# Immunity protein 51 and an antibody Fv: a residue-by-residue case study

The target is Immunity protein 51 of a polymorphic toxin system, from Mycobacteriaceae.

Target sequence: MDPFFLDDEDPASVALLLSTGDLTVDAAVEAHGHTPNGDFWTGVAEYLISNYRPDLSDVFEFDPEAGTFAAYGNRDQLLALADLMRPAVTDSDAIGALISTATAAGHEFDD

Starting antibody Fv, with heavy (H:) and light (L:) chains each numbered sequentially: VH: EVQLQQSGAELVKPGASVKLSCTASGFDITEDSIHWVKQRPEQGLEWIGRILPAVGITKYDPKFQGKATITADTSSNTAYLQLSSLTSEDTAVYYCARDLYFFYWGQGTTLTVSS VL: DIVLTQSQKFMSTSVGDRVSVTCKASQNLEDYFAWYQQKPGQSPKALIYSASTRASGVPDRFTGSGSGTDFTLTISNVQSEDLAEYFCQQALTLLRTFGGGTKLEIK

The two are predicted to dock like this:
Amino acid sequence: MDPFFLDDEDPASVALLLSTGDLTVDAAVEAHGHTPNGDFWTGVAEYLISNYRPDLSDVFEFDPEAGTFAAYGNRDQLLALADLMRPAVTDSDAIGALISTATAAGHEFDD
Amino acid sequence: EVQLQQSGAELVKPGASVKLSCTASGFDITEDSIHWVKQRPEQGLEWIGRILPAVGITKYDPKFQGKATITADTSSNTAYLQLSSLTSEDTAVYYCARDLYFFYWGQGTTLTVSS
Amino acid sequence: DIVLTQSQKFMSTSVGDRVSVTCKASQNLEDYFAWYQQKPGQSPKALIYSASTRASGVPDRFTGSGSGTDFTLTISNVQSEDLAEYFCQQALTLLRTFGGGTKLEIK
């Protein structure tokens, strides 16, 4: 799951979590004009879903905080979301390219 | 080897507060959840609450809201249980435990509240 | 709260026997259920999780069975070191609740 954490200790409320603000990609996010907080990573999730996994549209509830990305939903779908996001969360070139492409497409990050 | 080492026995007066510790070795506490459980002979085992140290999120049994505060210090690999406004009802053994099904337990800390 | 009832507080047996500890839940747990062993002076130890799966290092003589509301821990070929209190636990909700315990004595 690294760097994500899956909280499955309540079967009725499974969550995919990411602690923000201390990731190696933070410098790249800041260099592209964004704050690497929970709202930013929610925007990344929404962009990736709409463009690569539209089957995951509207299956999650997002509840970001300044220091935390949080998505609630089905366990298998949350694992798929983690896989979808992992390159952006772990690779500075990947997140930089994503921001440039998403911005050019008119996507707005709520960071 | 995975271990949870708890702080030593406490003898405290009613009305005081106490902070019990649970230090992990063999794993990083950000990898999992840390739970706290109270045990009294007549009341059995009672779940107090848990923390997800990776993100700092806590949940409590409503019976312990306002009584218990669970925190973690990831730099020292330690979770804490603070109990406030102590009464004789708080006299118990307190355990920390790790994981969904509590596969690892600390050795327990005996708290005695006595005037 | 989900109530777990262990109707037998004390049970007595002999080495080599088979004993069954029962636990009844106030609602359907599916298999979100576990058994713990607590030997005198020790902390609890997980025996069974997901109703029937043995935890690592637990001998084959410990068997969990049941689902829904009725669960059983069976100890076959009881050994003297099985002297302990046995607790059931539900894991359907984050607020974990436990049975009142069954103390097993070995004659």

Every structure and every binding effect described here is computed; none has been measured at the bench.

## Step 1: H:L100Y

The first change replaces L100, in the third heavy-chain loop (CDR-H3), with tyrosine. It is expected to hurt binding badly, so the starting design remains the incumbent. In that design, H:L100 lies against target E9 and its backbone hydrogen-bonds to the same residue. With H:Y100, the model finds no placement on the target that can be trusted, so the fate of those contacts is unknown. One possible reason is that a bulky, uncharged ring sits poorly beside the acidic target stretch D8, E9 and D10.

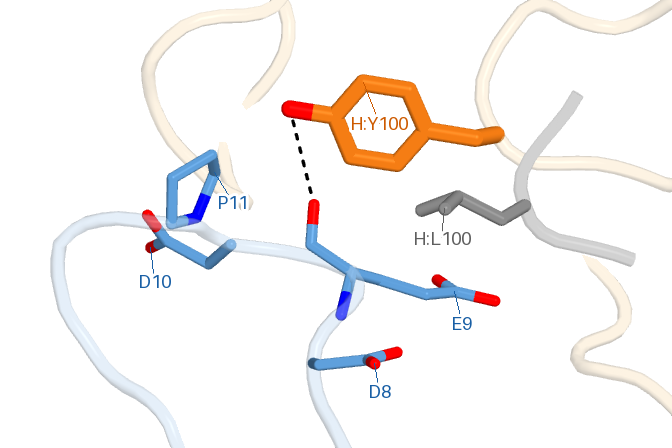
H:L100Y in close-up, with the old side chain gray, the new one orange and target residues D8, E9, D10 and P11 blue. Only one of the repeated predictions is pictured each time, with dashes for its possible hydrogen bonds; the discussion ignores those that don't recur across predictions.

## Step 2: L:R96L

Here R96, in the light chain's CDR-L3, becomes leucine. Predicted affinity is far lower, and the incumbent stands. The arginine side chain hydrogen-bonds to the backbone of target E9. Leucine is nonpolar and cannot make that bond, which probably contributes to the loss. The variant has no reliable modelled pose, however, so its actual surroundings cannot be read.

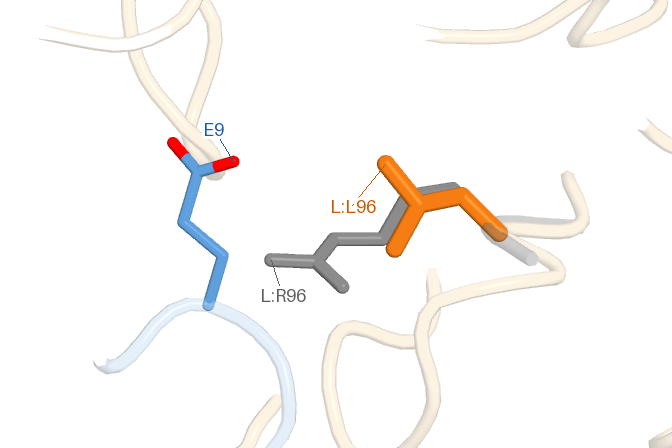
L:R96L near target E9, with the variant laid onto the earlier design's pose.

## Step 3: H:L52H

This change puts histidine in place of L52 in CDR-H2. The computed outcome is a large loss of affinity, and the incumbent is kept. H:L52 packs against target F5 and D7, two neighbors on a strand. Histidine is more polar than leucine and likely a weaker partner for the greasy ring of F5. That remains an inference, because the modelled complex is too uncertain to show where H:H52 goes.

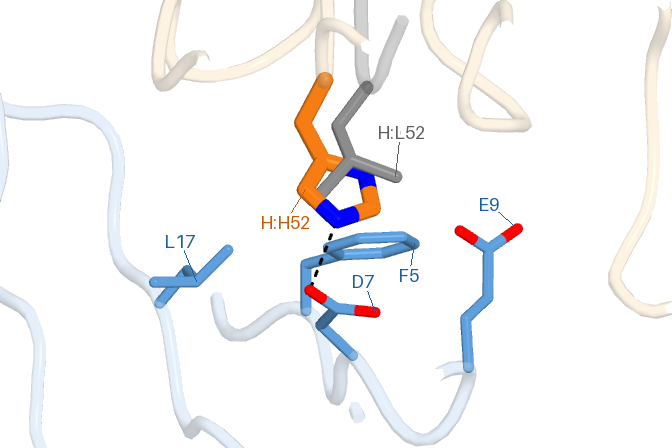
H:L52H in close-up, with target residues F5, D7, E9 and L17.

## Step 4: H:A54W

Two positions further along CDR-H2, A54 is exchanged for tryptophan. This too is expected to hurt binding severely, leaving the incumbent unchanged. The small alanine only grazes target S19, so little contact is at stake in removing it. The likelier trouble is size: tryptophan is far larger and may not fit where alanine does. No dependable pose is predicted for the variant, so a clash cannot be confirmed.

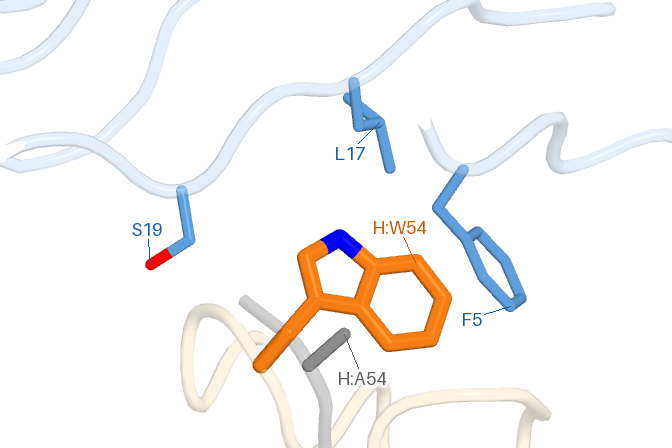
H:A54W beside target residues F5, L17 and S19, with the variant laid onto the earlier design's pose.

## Step 5: H:D99N

In CDR-H3, D99 becomes asparagine, which is similar in size but carries no charge. Predicted affinity drops steeply, and the incumbent holds its place. H:D99 comes only marginally near target E9, and since both are acidic, removing one negative charge might have seemed harmless or even useful. The contacts do not explain why the prediction goes the other way, and the variant's placement on the target is too doubtful to help.

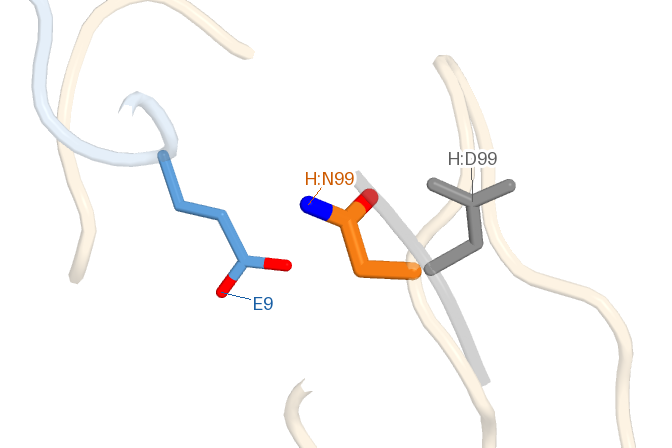
H:D99N near target E9, with the variant laid onto the earlier design's pose.

## Step 6: H:D28P

This change swaps D28, in CDR-H1, for proline. It is expected to help, and the design carrying H:P28 becomes the new incumbent. Neither the old aspartate nor the new proline has a steady contact with the target, so the interface offers no direct explanation. Proline does restrict the backbone, and an effect on the loop's shape is conceivable, but nothing in the contacts demonstrates it.

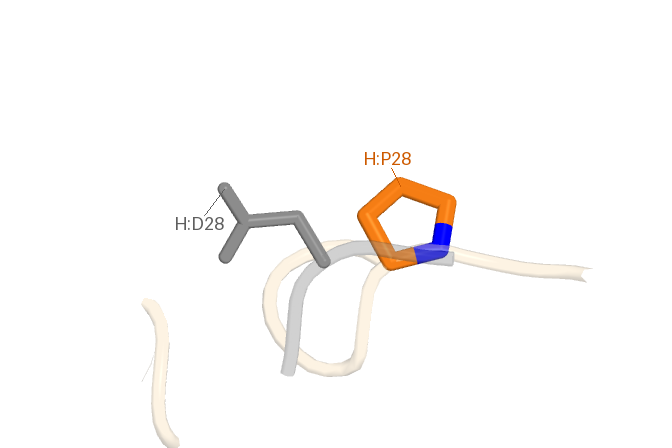
H:D28P in CDR-H1, where no target residue is close enough to be drawn.

## Step 7: H:L100R

Position 100 of CDR-H3 is changed again, now from leucine to arginine, alongside H:P28. Predicted affinity is about the same, so the incumbent is not replaced. The contacts do shift: H:R100 keeps the backbone hydrogen bond to target E9 and the packing on it, and adds packing and a salt bridge with target D8. A positive charge suits this acidic loop, yet the extra contacts bring no clear predicted gain. The contacts alone do not say what offsets them.

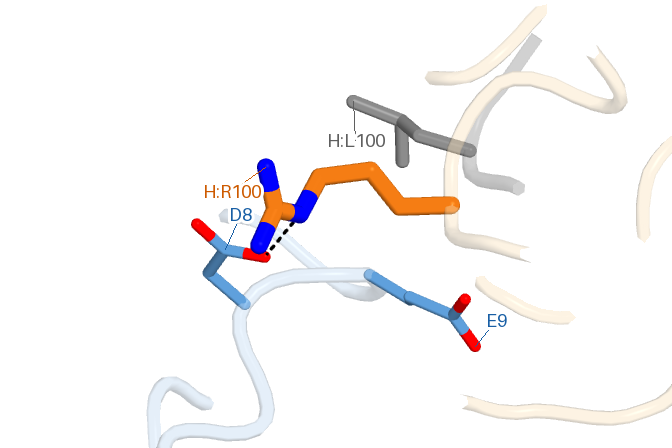
H:L100R in close-up, with target residues D8 and E9.

## Step 8: H:L100K

The same leucine is replaced by lysine, again on the design with H:P28. This time predicted affinity is higher, and H:P28 plus H:K100 is carried forward as the incumbent. H:K100 packs on target D8 and E9, forms a salt bridge with D8 and retains the backbone hydrogen bond to E9. The added opposite-charge pairing plausibly favors it over leucine. Arginine has the same listed contacts, so they cannot explain why lysine is predicted to do better.

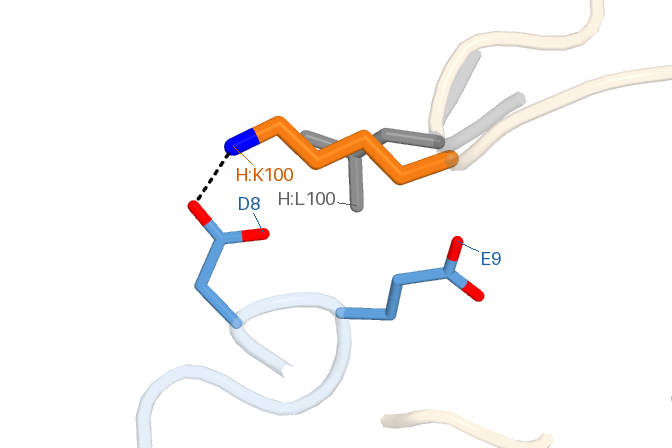
H:L100K in close-up, with target residues D8 and E9.

## Step 9: H:H35S

H35, in CDR-H1, is changed to serine. The change is expected to be strongly damaging, and the incumbent remains. H:H35 hydrogen-bonds to target E9, the residue that H:S33 and H:R50 also engage. Serine is polar too, but much shorter, and it may fail to reach the same partner. With no credible pose for the variant, whether the bond is truly lost stays open.

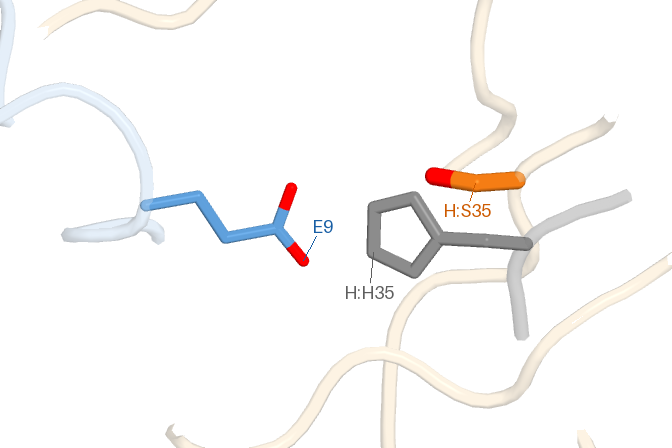
H:H35S in close-up, with target residue E9.

## Step 10: H:L52Y

Tyrosine now takes the place of L52 in CDR-H2. Predicted affinity is much lower than the incumbent's, so the leucine stays. In this case the contacts can be compared. H:L52 packs on target F5 and D7, whereas H:Y52 packs on D7 and gains hydrogen bonds to D7 and E9, but no longer packs on F5. The loss of that nonpolar contact may cost more than the polar ones return. Counting hydrogen bonds alone would give the wrong forecast here.

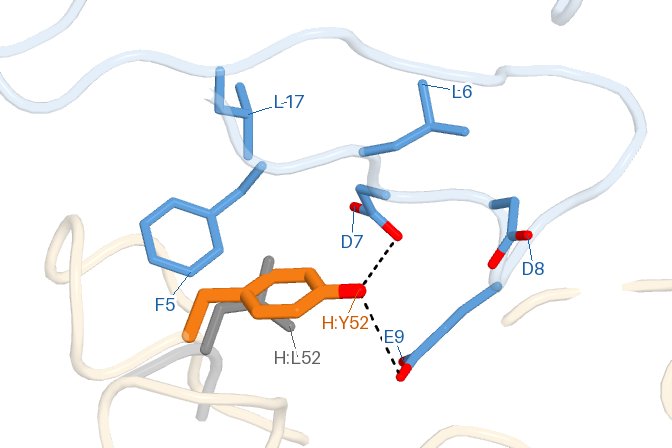
H:L52Y in close-up, with target residues F5, L6, D7, D8, E9 and L17.

## Step 11: H:A54G

A54 in CDR-H2 is trimmed to glycine, the smallest residue. The predicted effect is close to nil, and the incumbent is retained. In the current design H:A54 packs on target F5; H:G54 gives that up and merely skims S19. The lost contact is a single methyl group's worth of nonpolar surface, which may be too little to matter much to the computed result.

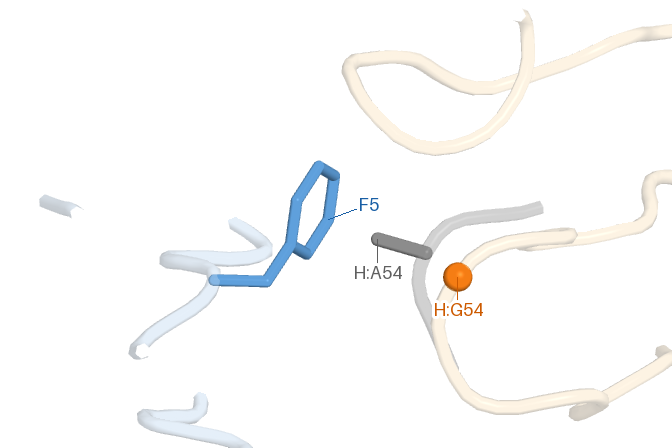
H:A54G in close-up, with target residue F5.

## Step 12: H:V55F

Next along CDR-H2, V55 is enlarged to phenylalanine. The change is expected to help, and the incumbent now carries H:P28, H:K100 and H:F55. Valine packs on target L17 and S19. Phenylalanine keeps both and extends to F5, L18 and T68, all strand residues. A larger nonpolar side chain plausibly suits this patch, where F5, L17 and L18 offer greasy surface. On the other side of the site, L:L94 also gains packing on target E9, so the new ring may not account for the whole effect.

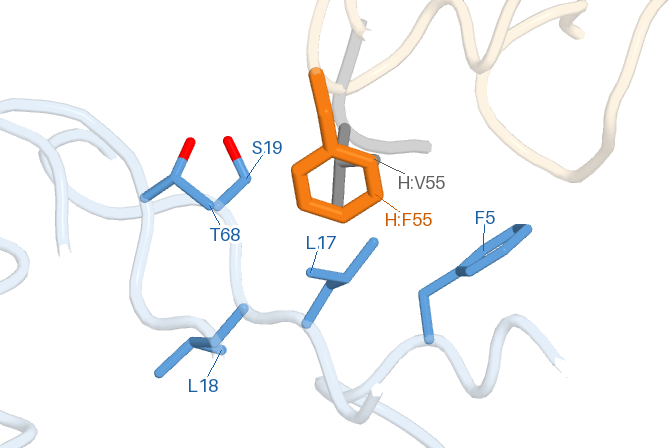
H:V55F in close-up, with target residues F5, L17, L18, S19 and T68.

## Step 13: L:L92D

In CDR-L3, L92 becomes aspartate. Predicted affinity is essentially unchanged, and the incumbent stays. Both side chains make only slight contact with target D10 and P11. Such marginal contact may be why even a switch from nonpolar to negatively charged has little predicted consequence, despite the acidic neighbor.

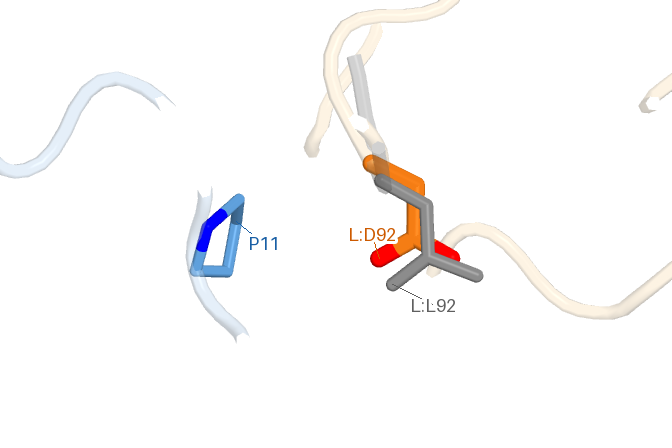
L:L92D in close-up, with target residue P11.

## Step 14: L:L94D

Two residues further on in the same loop, L94 is also changed to aspartate. This variant is expected to bind less well, and the incumbent is kept. H:F55, H:K100 and L:R96 all feel the change. L:L94 packs on target E9 and D10; L:D94 still packs on D10 but brings a second negative charge close to it, and that repulsion is a likely part of the cost. L:R96 gains a salt bridge with E9. Against this, H:R50 loses its salt bridge with E9, H:K100 its backbone hydrogen bond to E9, and H:F55 its packing on T68.

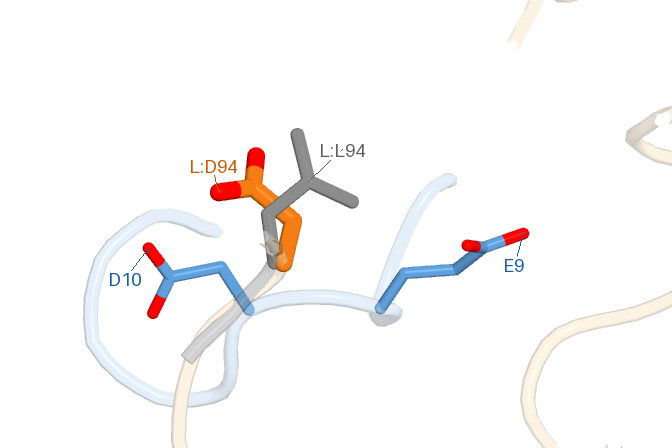
L:L94D in close-up, with target residues E9 and D10.

## Step 15: L:R96H

R96 in CDR-L3 is replaced by histidine. Predicted affinity is lower, and arginine remains in the incumbent. The arginine's side-chain hydrogen bond to the backbone of target E9 disappears, and H:H96 is not the residue at issue here: it is L:H96 that finds no steady target contact in its place. Losing that bond probably matters. There are changes in the heavy chain as well: H:K100 no longer packs on D8, and H:D99 comes near E9, setting two negative charges close together.

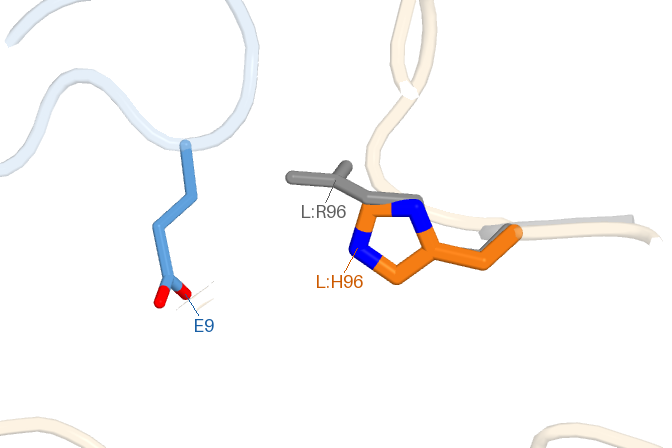
L:R96H in close-up, with target residue E9.

## Step 16: L:L94N

Asparagine, polar but uncharged, is placed at position 94 of CDR-L3. The prediction is again a loss of affinity, and the incumbent stands. Where L:L94 packs on target E9 and D10, L:N94 has only glancing contact with either. The weaker packing of a polar side chain is a reasonable explanation, and no charge repulsion is needed for it. H:K100 also loses its packing on D8 and its backbone hydrogen bond to E9.

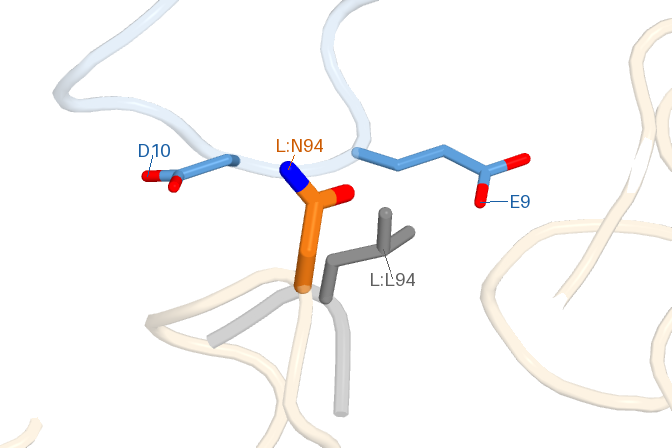
L:L94N in close-up, with target residues E9 and D10.

## Step 17: L:L94K

The same leucine becomes lysine, whose positive charge might look ideal beside acidic residues. Yet predicted affinity is far lower, and the incumbent is unchanged. L:K94 packs on target D10 but loses E9, and no salt bridge forms. H:R50 gives up its salt bridge with E9, and H:K100 its backbone hydrogen bond there. Opposite charge evidently does not replace leucine's packing in this model, perhaps because the charged side chain disturbs the existing arrangement around E9.

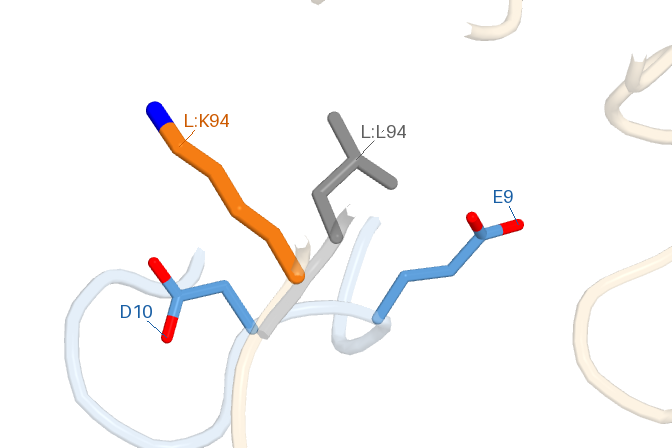
L:L94K in close-up, with target residues E9 and D10.

## The resulting design

The best design overall is the one reached with H:V55F. It combines H:D28P, H:L100K and H:V55F, and its predicted affinity is far higher than that of the starting Fv.

Final Fv sequence: VH: EVQLQQSGAELVKPGASVKLSCTASGFPITEDSIHWVKQRPEQGLEWIGRILPAFGITKYDPKFQGKATITADTSSNTAYLQLSSLTSEDTAVYYCARDKYFFYWGQGTTLTVSS VL: DIVLTQSQKFMSTSVGDRVSVTCKASQNLEDYFAWYQQKPGQSPKALIYSASTRASGVPDRFTGSGSGTDFTLTISNVQSEDLAEYFCQQALTLLRTFGGGTKLEIK

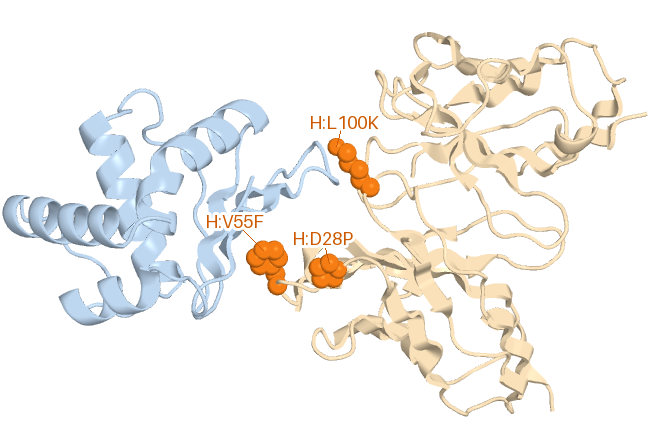
The whole final complex, with the target pale blue, the binder pale orange and the side chains that differ from the start shown as orange spheres.

## What this target wants from a binder

The predictions favor a binder that meets two neighboring surfaces differently: a nonpolar strand patch around target F5, L17 and L18, and an acidic stretch from D7 to D10.

For the strand patch, they favor leucine at H:52 and a large nonpolar side chain at H:55. Histidine and tyrosine at H:52 both fare much worse, even though tyrosine gains hydrogen bonds. At H:54, small residues are preferred: alanine and glycine are nearly equivalent, while tryptophan is strongly disfavored.

For the acidic stretch, E9 is the hub. H:S33, H:H35, H:R50 and L:R96 all engage it, and the changes tested at H:35 and L:96 are unfavorable. At H:100, lysine is preferred; arginine roughly matches leucine, and tyrosine does much worse. Positive charge is therefore useful only in the right place. At L:94, leucine is favored over aspartate, asparagine and lysine alike, which points to packing rather than charge.

Two lessons carry more doubt. Proline at H:28 is favored without touching the target, and asparagine at H:99 is strongly disfavored for reasons the contacts do not reveal. Avoid, then, assuming that distant positions are neutral, that every acid near E9 should be removed, or that an added polar contact will repay lost packing.